Researcher: The target is a DUF192 domain-containing protein from unclassified Halobacteriales: MEIVHQESGEPLATTVEIADTRLARARGLMFRQSIPDDDALVLSYDGQSTRRLHMLFVPFDIDAIWLADGVVQATKRLPAWIGHGRAVADTVVELPVGAADGVEPGDHVRLAQTGQSRSSHVQ

The starting design is a 63-residue minibinder: DEEEEKEEEEQAELVAEIALEEAGGRKEEAVEEAEKIYEAIEEEDDRSFTLKVIKLMKKLISQ

Folding the sequences together gives this model.
Amino acid sequence: MEIVHQESGEPLATTVEIADTRLARARGLMFRQSIPDDDALVLSYDGQSTRRLHMLFVPFDIDAIWLADGVVQATKRLPAWIGHGRAVADTVVELPVGAADGVEPGDHVRLAQTGQSRSSHVQ
Amino acid sequence: DEEEEKEEEEQAELVAEIALEEAGGRKEEAVEEAEKIYEAIEEEDDRSFTLKVIKLMKKLISQ
């Protein structure tokens, strides 16, 4: 699975972890030592609402993208420990610093399968 | 409004629980670390969230 910035055609990440439970989203990147250059953590929510990110117990900086129906609502660089951000979103993408360079509000971001985007046509 | 406040409270509770679980036998050190971060945060809204987490951590330790 990869995350693609459609306007540039460039991948933002090629290894994707999905957090789709209240606990997984709350933990986020807490207590990890780093996030690898090709990795993303995707916080997946039901519906759109104000989505707050915190960096408490996250000892490295990240880039964050808030998405609503695949459309970028905001981007922000969040410093280790003290970073916070929020925007209305159904999805938040947490990335290594630099990965969101060139991504702007109104851009389109898509999650796609890497080299395995087709499902088996036979059942 | 009230749904956002409830979500924020639930998030703070989960963050506090996760932090204490990861701290193991070093729960007071985790609180002290969070307090140092609280002092470093400039935005009032951001400080409010971190303070809520700290209060919940202390409450859970006292149980």

Where do they meet?

Modeller: The binder's three helices cover a hydrophobic target patch, including M30, F31, L56, F57, W81 and I82, bordered by arginines. All structures and binding outcomes here are computed predictions, not experimental measurements.

Researcher: Binder A34, in helix 2, grazes target L56 and F57. Should A34R be considered a gain-of-binding variant?

Modeller: No, predicted binding falls sharply. The arginine reaches target F57 and W81, while binder I18 loses target A26. A long, charged side chain probably suits this patch poorly.

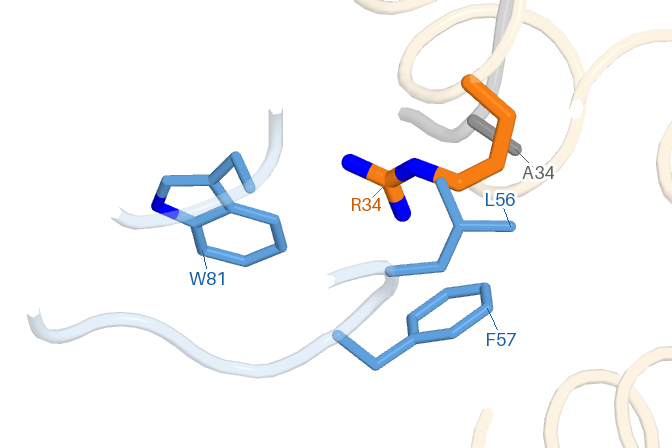
A34R beside target L56, F57 and W81, with the old side chain gray, the new orange and target residues blue. Each close-up shows one of several predicted models, with close polar atoms joined by dashes; some don't hold up in repeat predictions, and the text doesn't count them.

Researcher: Binder V15 rests against target M30 and H54, and binder V53 against target L56. V15S+V53S: good idea or bad idea?

Modeller: Bad idea; predicted binding drops. S15 keeps only target M30, S53 hardly reaches target L56, and binder Q11 loses its hydrogen bond to the target backbone. Reduced hydrophobic packing is the likely cost, at either position or both.

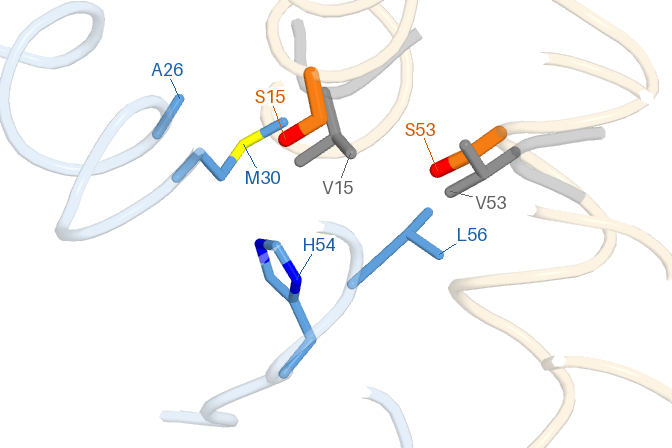
V15S+V53S with target A26, M30, H54 and L56.

Researcher: Binder L14, in helix 1, contacts target R22, L23 and A26. Does L14K bind better or worse than the current lead?

Modeller: Worse, by prediction. Lysine retains only target A26, and nearby R22 may repel it.

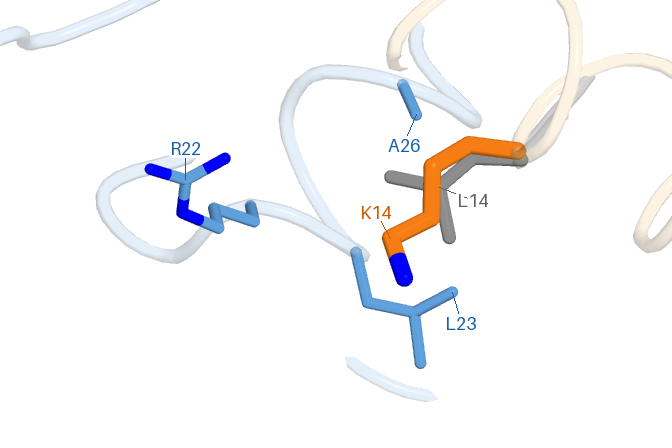
L14K with target R22, L23 and A26.

Researcher: Binder D45, in helix 3, forms salt bridges with target R52 and R86. Does D45E gain binding?

Modeller: No, it is predicted to be neutral. Glutamate bridges only to target R86, suggesting the double pairing is dispensable.

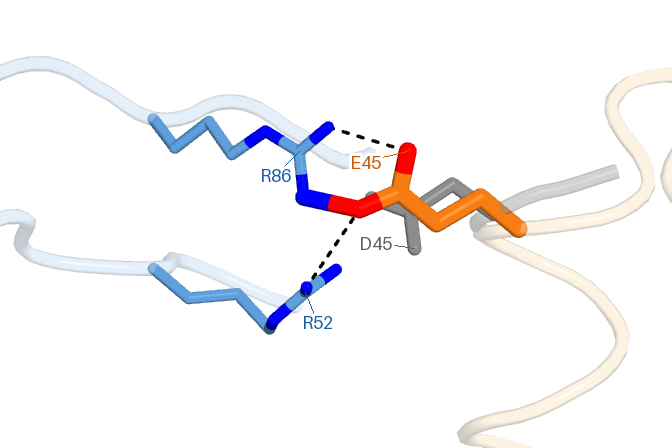
D45E with target R52 and R86.

Researcher: In helix 1, binder E10 pairs with target R22, and binder A19 touches target F57. Is E10W+A19Y a good idea?

Modeller: A bad one; modelled binding drops steeply. Both keep their partners, but the salt bridge to target R22 disappears, as does binder E7's to target R51. Lost charge pairing or added bulk could be responsible.

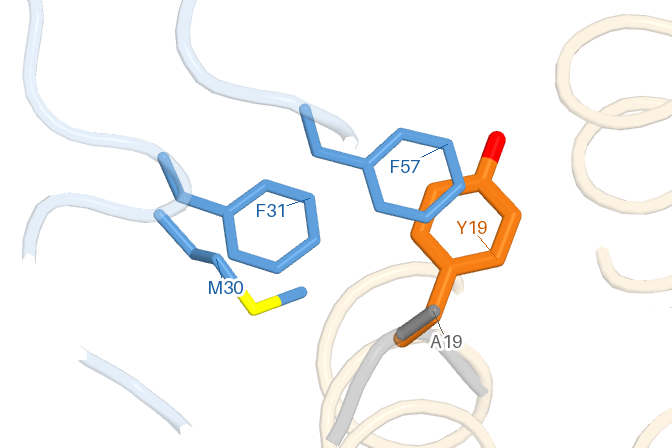
A19Y with target M30, F31 and F57.

Researcher: Back to binder L14, against target R22, L23 and A26. Is L14Y better or worse?

Modeller: Neither; predicted binding is about equal. Tyrosine keeps all three contacts, so a ring apparently fits without adding much.

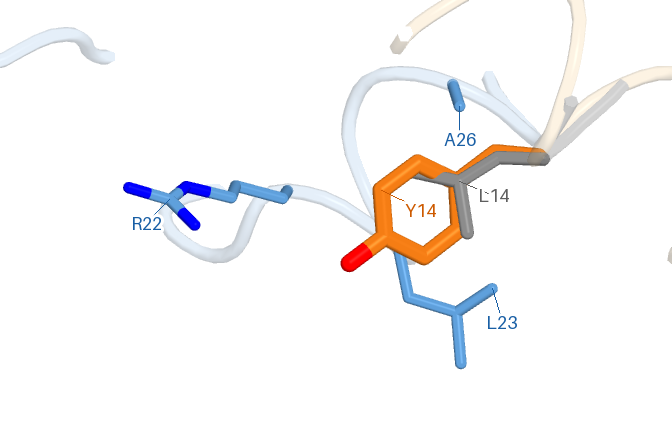
L14Y with target R22, L23 and A26.

Researcher: Binder A19 sits against target F57. Should A19D count as a gain?

Modeller: No, it loses predicted binding. The contact persists, but placing a carboxylate against an aromatic ring probably sacrifices favorable hydration.

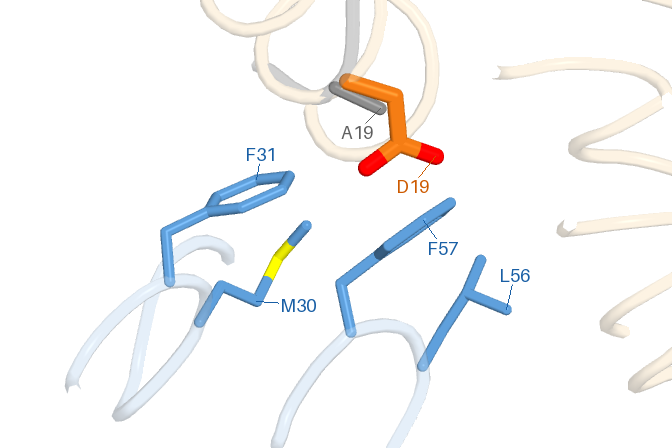
A19D with target M30, F31, L56 and F57.

Researcher: Binder loop residue I41 leans on target I82. I41F: good idea or bad?

Modeller: Neither, really. Computed binding holds steady. Phenylalanine keeps that contact. Binder D46 gains a hydrogen bond to target H84, while binder I37 and F49 lose some packing, perhaps offsetting it.

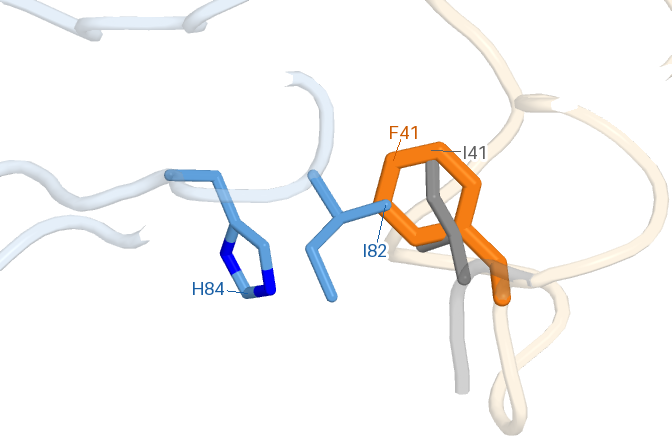
I41F with target I82 and H84.

Researcher: Binder E22 pairs with target R27 and touches F31; binder D45 pairs with target R52 and R86. Is E22K+D45G better or worse?

Modeller: Neither; the prediction is about level. K22 still meets target F31, but both positions lose their salt bridges. Those may contribute little because water competes for the charges.

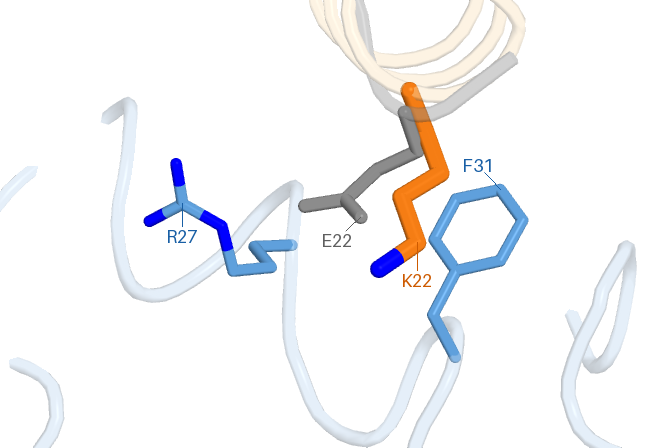
E22K with target R27 and F31.

Researcher: Binder L14 covers target R22, L23 and A26, and binder F49, in helix 3, lies against target R52 and H54. Does L14F+F49V gain binding?

Modeller: No, modelled binding weakens. F14 preserves its contacts, whereas V49 scarcely reaches target R52. Since position 14 tolerates tyrosine, losing the ring at 49 is the likelier cause, though it isn't isolated.

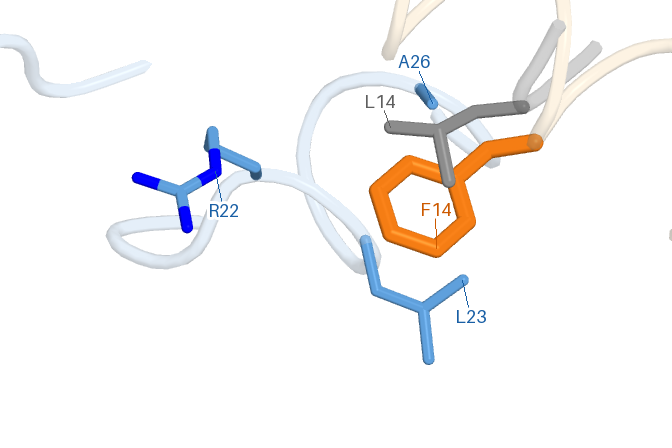
L14F with target R22, L23 and A26.

Researcher: Binder A34 only brushes target L56 and F57. A34V: good idea or bad?

Modeller: Good idea; predicted affinity rises, and this design becomes the current lead. Valine settles against both residues, probably filling a small hydrophobic gap unsuited to arginine.

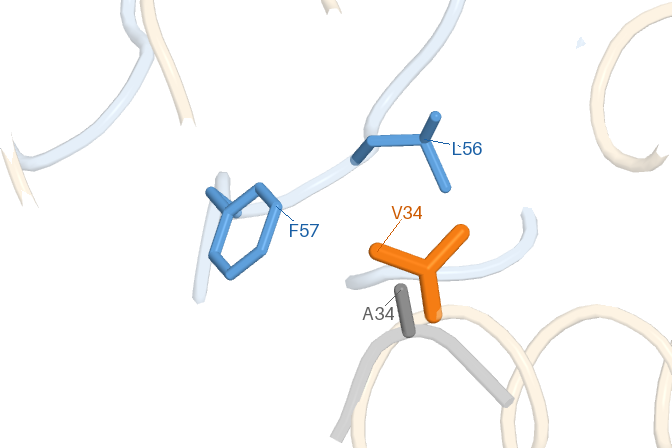
A34V with target L56 and F57.

Researcher: Binder E8 pairs with target R52, and binder I18 spans target L23, A26, R27, M30 and F31. Is E8R+I18Y better or worse than the current lead?

Modeller: Neither; expected binding is similar. R8 puts positive charge beside target R52, Y18 loses target L23 and A26, and several polar contacts vanish elsewhere. The contacts don't explain this tolerance.

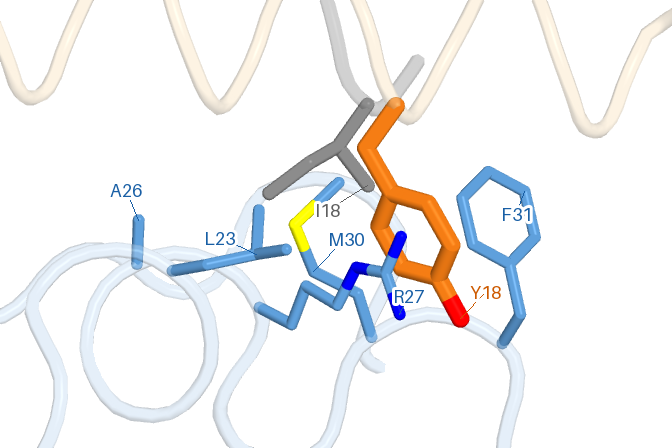
I18Y with target L23, A26, R27, M30 and F31.

Researcher: In the current lead, binder E10 only skims target R22. Is E10A a gain-of-binding variant?

Modeller: No, predicted binding is unchanged. Alanine is similarly peripheral, and binder E7 loses its salt bridge to target R51. Neither contact seems important.

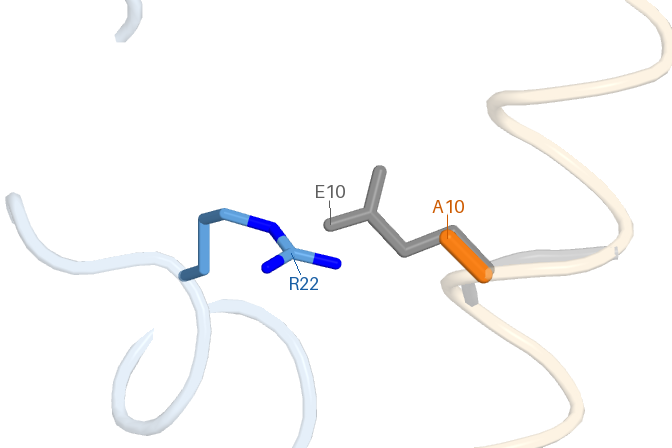
E10A with target R22.

Researcher: Binder E4, early in helix 1, touches target T50. Is E4Q a good idea or a bad one?

Modeller: Neither; modelled binding holds. Glutamine just grazes target S49 and T50, while binder D45 and D46 gain contacts with target R86. This edge appears permissive.

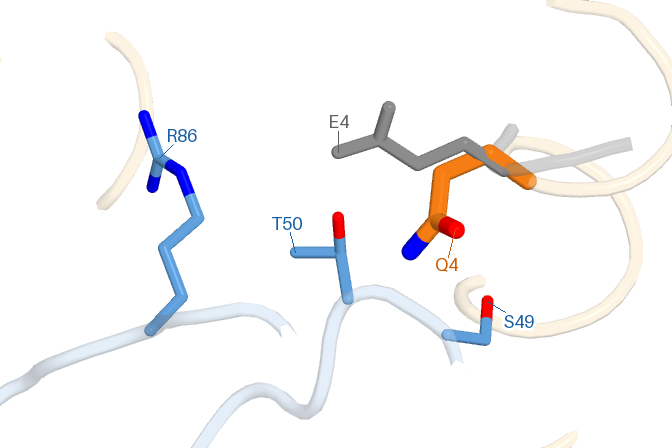
E4Q with target S49, T50 and R86.

Researcher: Binder E7 forms a salt bridge with target R51. Does E7G leave binding better or worse?

Modeller: About equal, by prediction. Glycine makes no lasting target contact, again suggesting an expendable bridge.

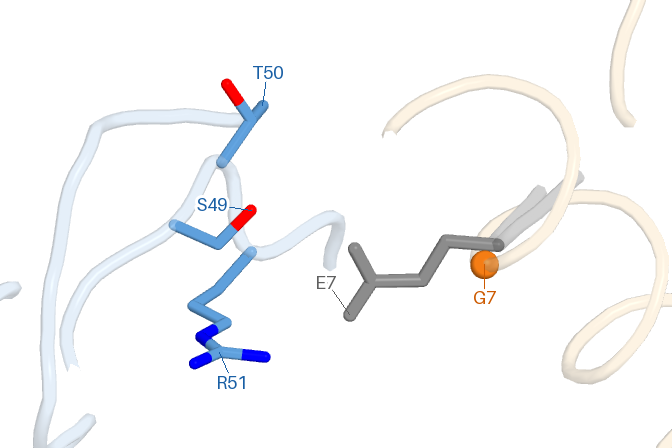
E7G with target S49, T50 and R51.

Researcher: Binder E10 skims target R22, and the binder's own T50, in helix 3, brushes target L56 and H84. Does E10D+T50F gain binding?

Modeller: No, the predicted loss is large. D10 pairs with target R22, and F50 meets target L56, which binder I37 no longer contacts. The ring may disrupt central packing, although neither substitution is isolated.

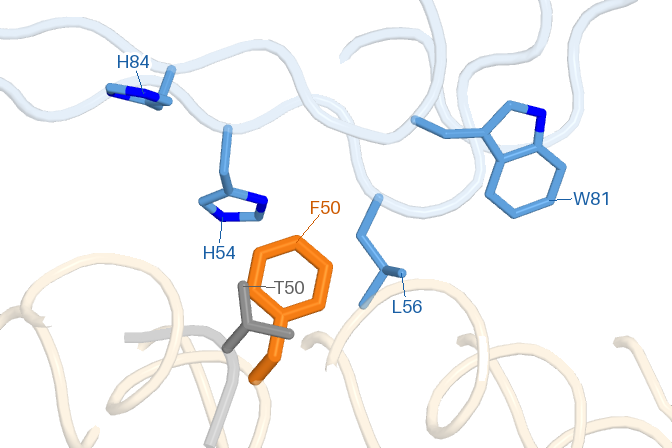
Binder T50F with target H54, L56, W81 and H84.

Researcher: Binder I37, in helix 2, nestles against target L56, W81 and I82. I37V: good idea or bad?

Modeller: Good idea; computed affinity rises, so I37V joins A34V in the current lead. Valine keeps the same partners, leaving the gain unexplained by contacts, though a smaller side chain may fit more easily.

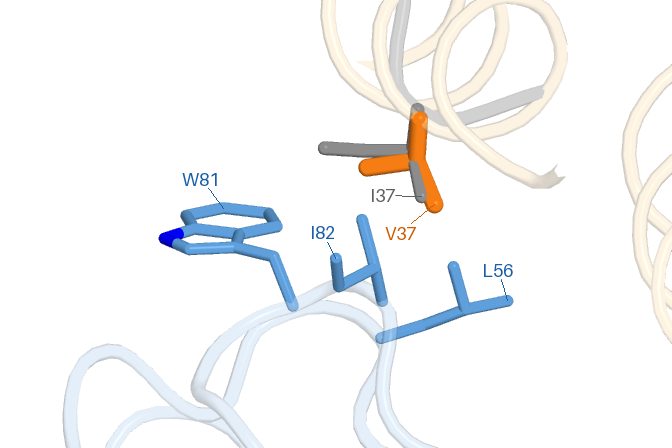
I37V with target L56, W81 and I82.

Researcher: Binder E8 pairs with target R52, and binder L14 contacts target R22, L23 and A26. Is E8D+L14D better or worse?

Modeller: Better, by prediction, and both substitutions are kept. D8 retains its salt bridge, while D14 gives up target L23 and forms a bridge with R22. Binder E7 gains a hydrogen bond to target S49, and binder Q11 adds packing against target R52. Charge complementarity at 14 would also explain lysine's loss, but the credit belongs to the pair.

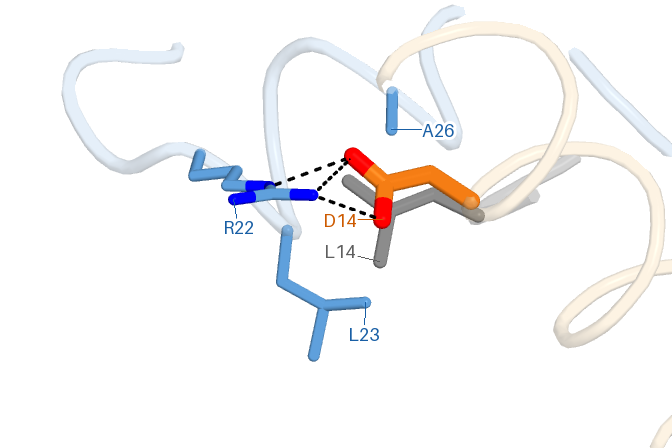
L14D with target R22, L23 and A26.

Researcher: Which design is best overall?

Modeller: E8D+L14D+A34V+I37V, with a confidently modelled interface and far better predicted binding than the start: DEEEEKEDEEQAEDVAEIALEEAGGRKEEAVEEVEKVYEAIEEEDDRSFTLKVIKLMKKLISQ

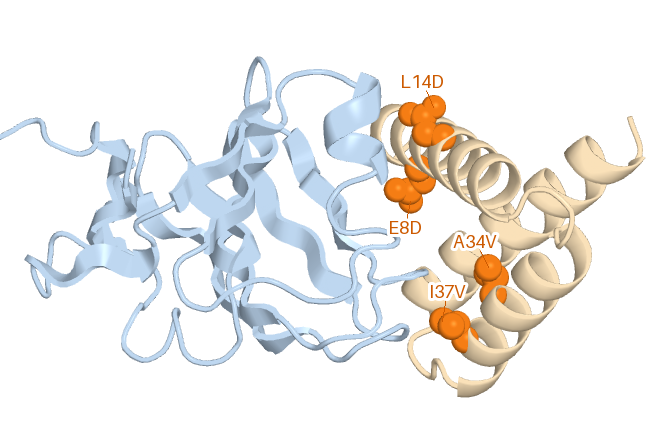
The final complex, with the target pale blue, the binder pale orange and substituted side chains as orange spheres.

Researcher: What does this target want from a binder?

Modeller: The predictions favor compact hydrophobic side chains at the center, especially valines at binder positions 34 and 37 against target L56, F57, W81 and I82. They also favor keeping binder A19 and, on evidence from paired substitutions, V15, F49 and V53. At the rim, they favor binder D8 and D14 together, facing target R52 and R22, although several other salt bridges appear optional.

They argue against arginine at binder position 34, aspartate at 19 and lysine at 14. Large rings at 10, 19 and 50 are also suspect, though each appears only alongside another substitution.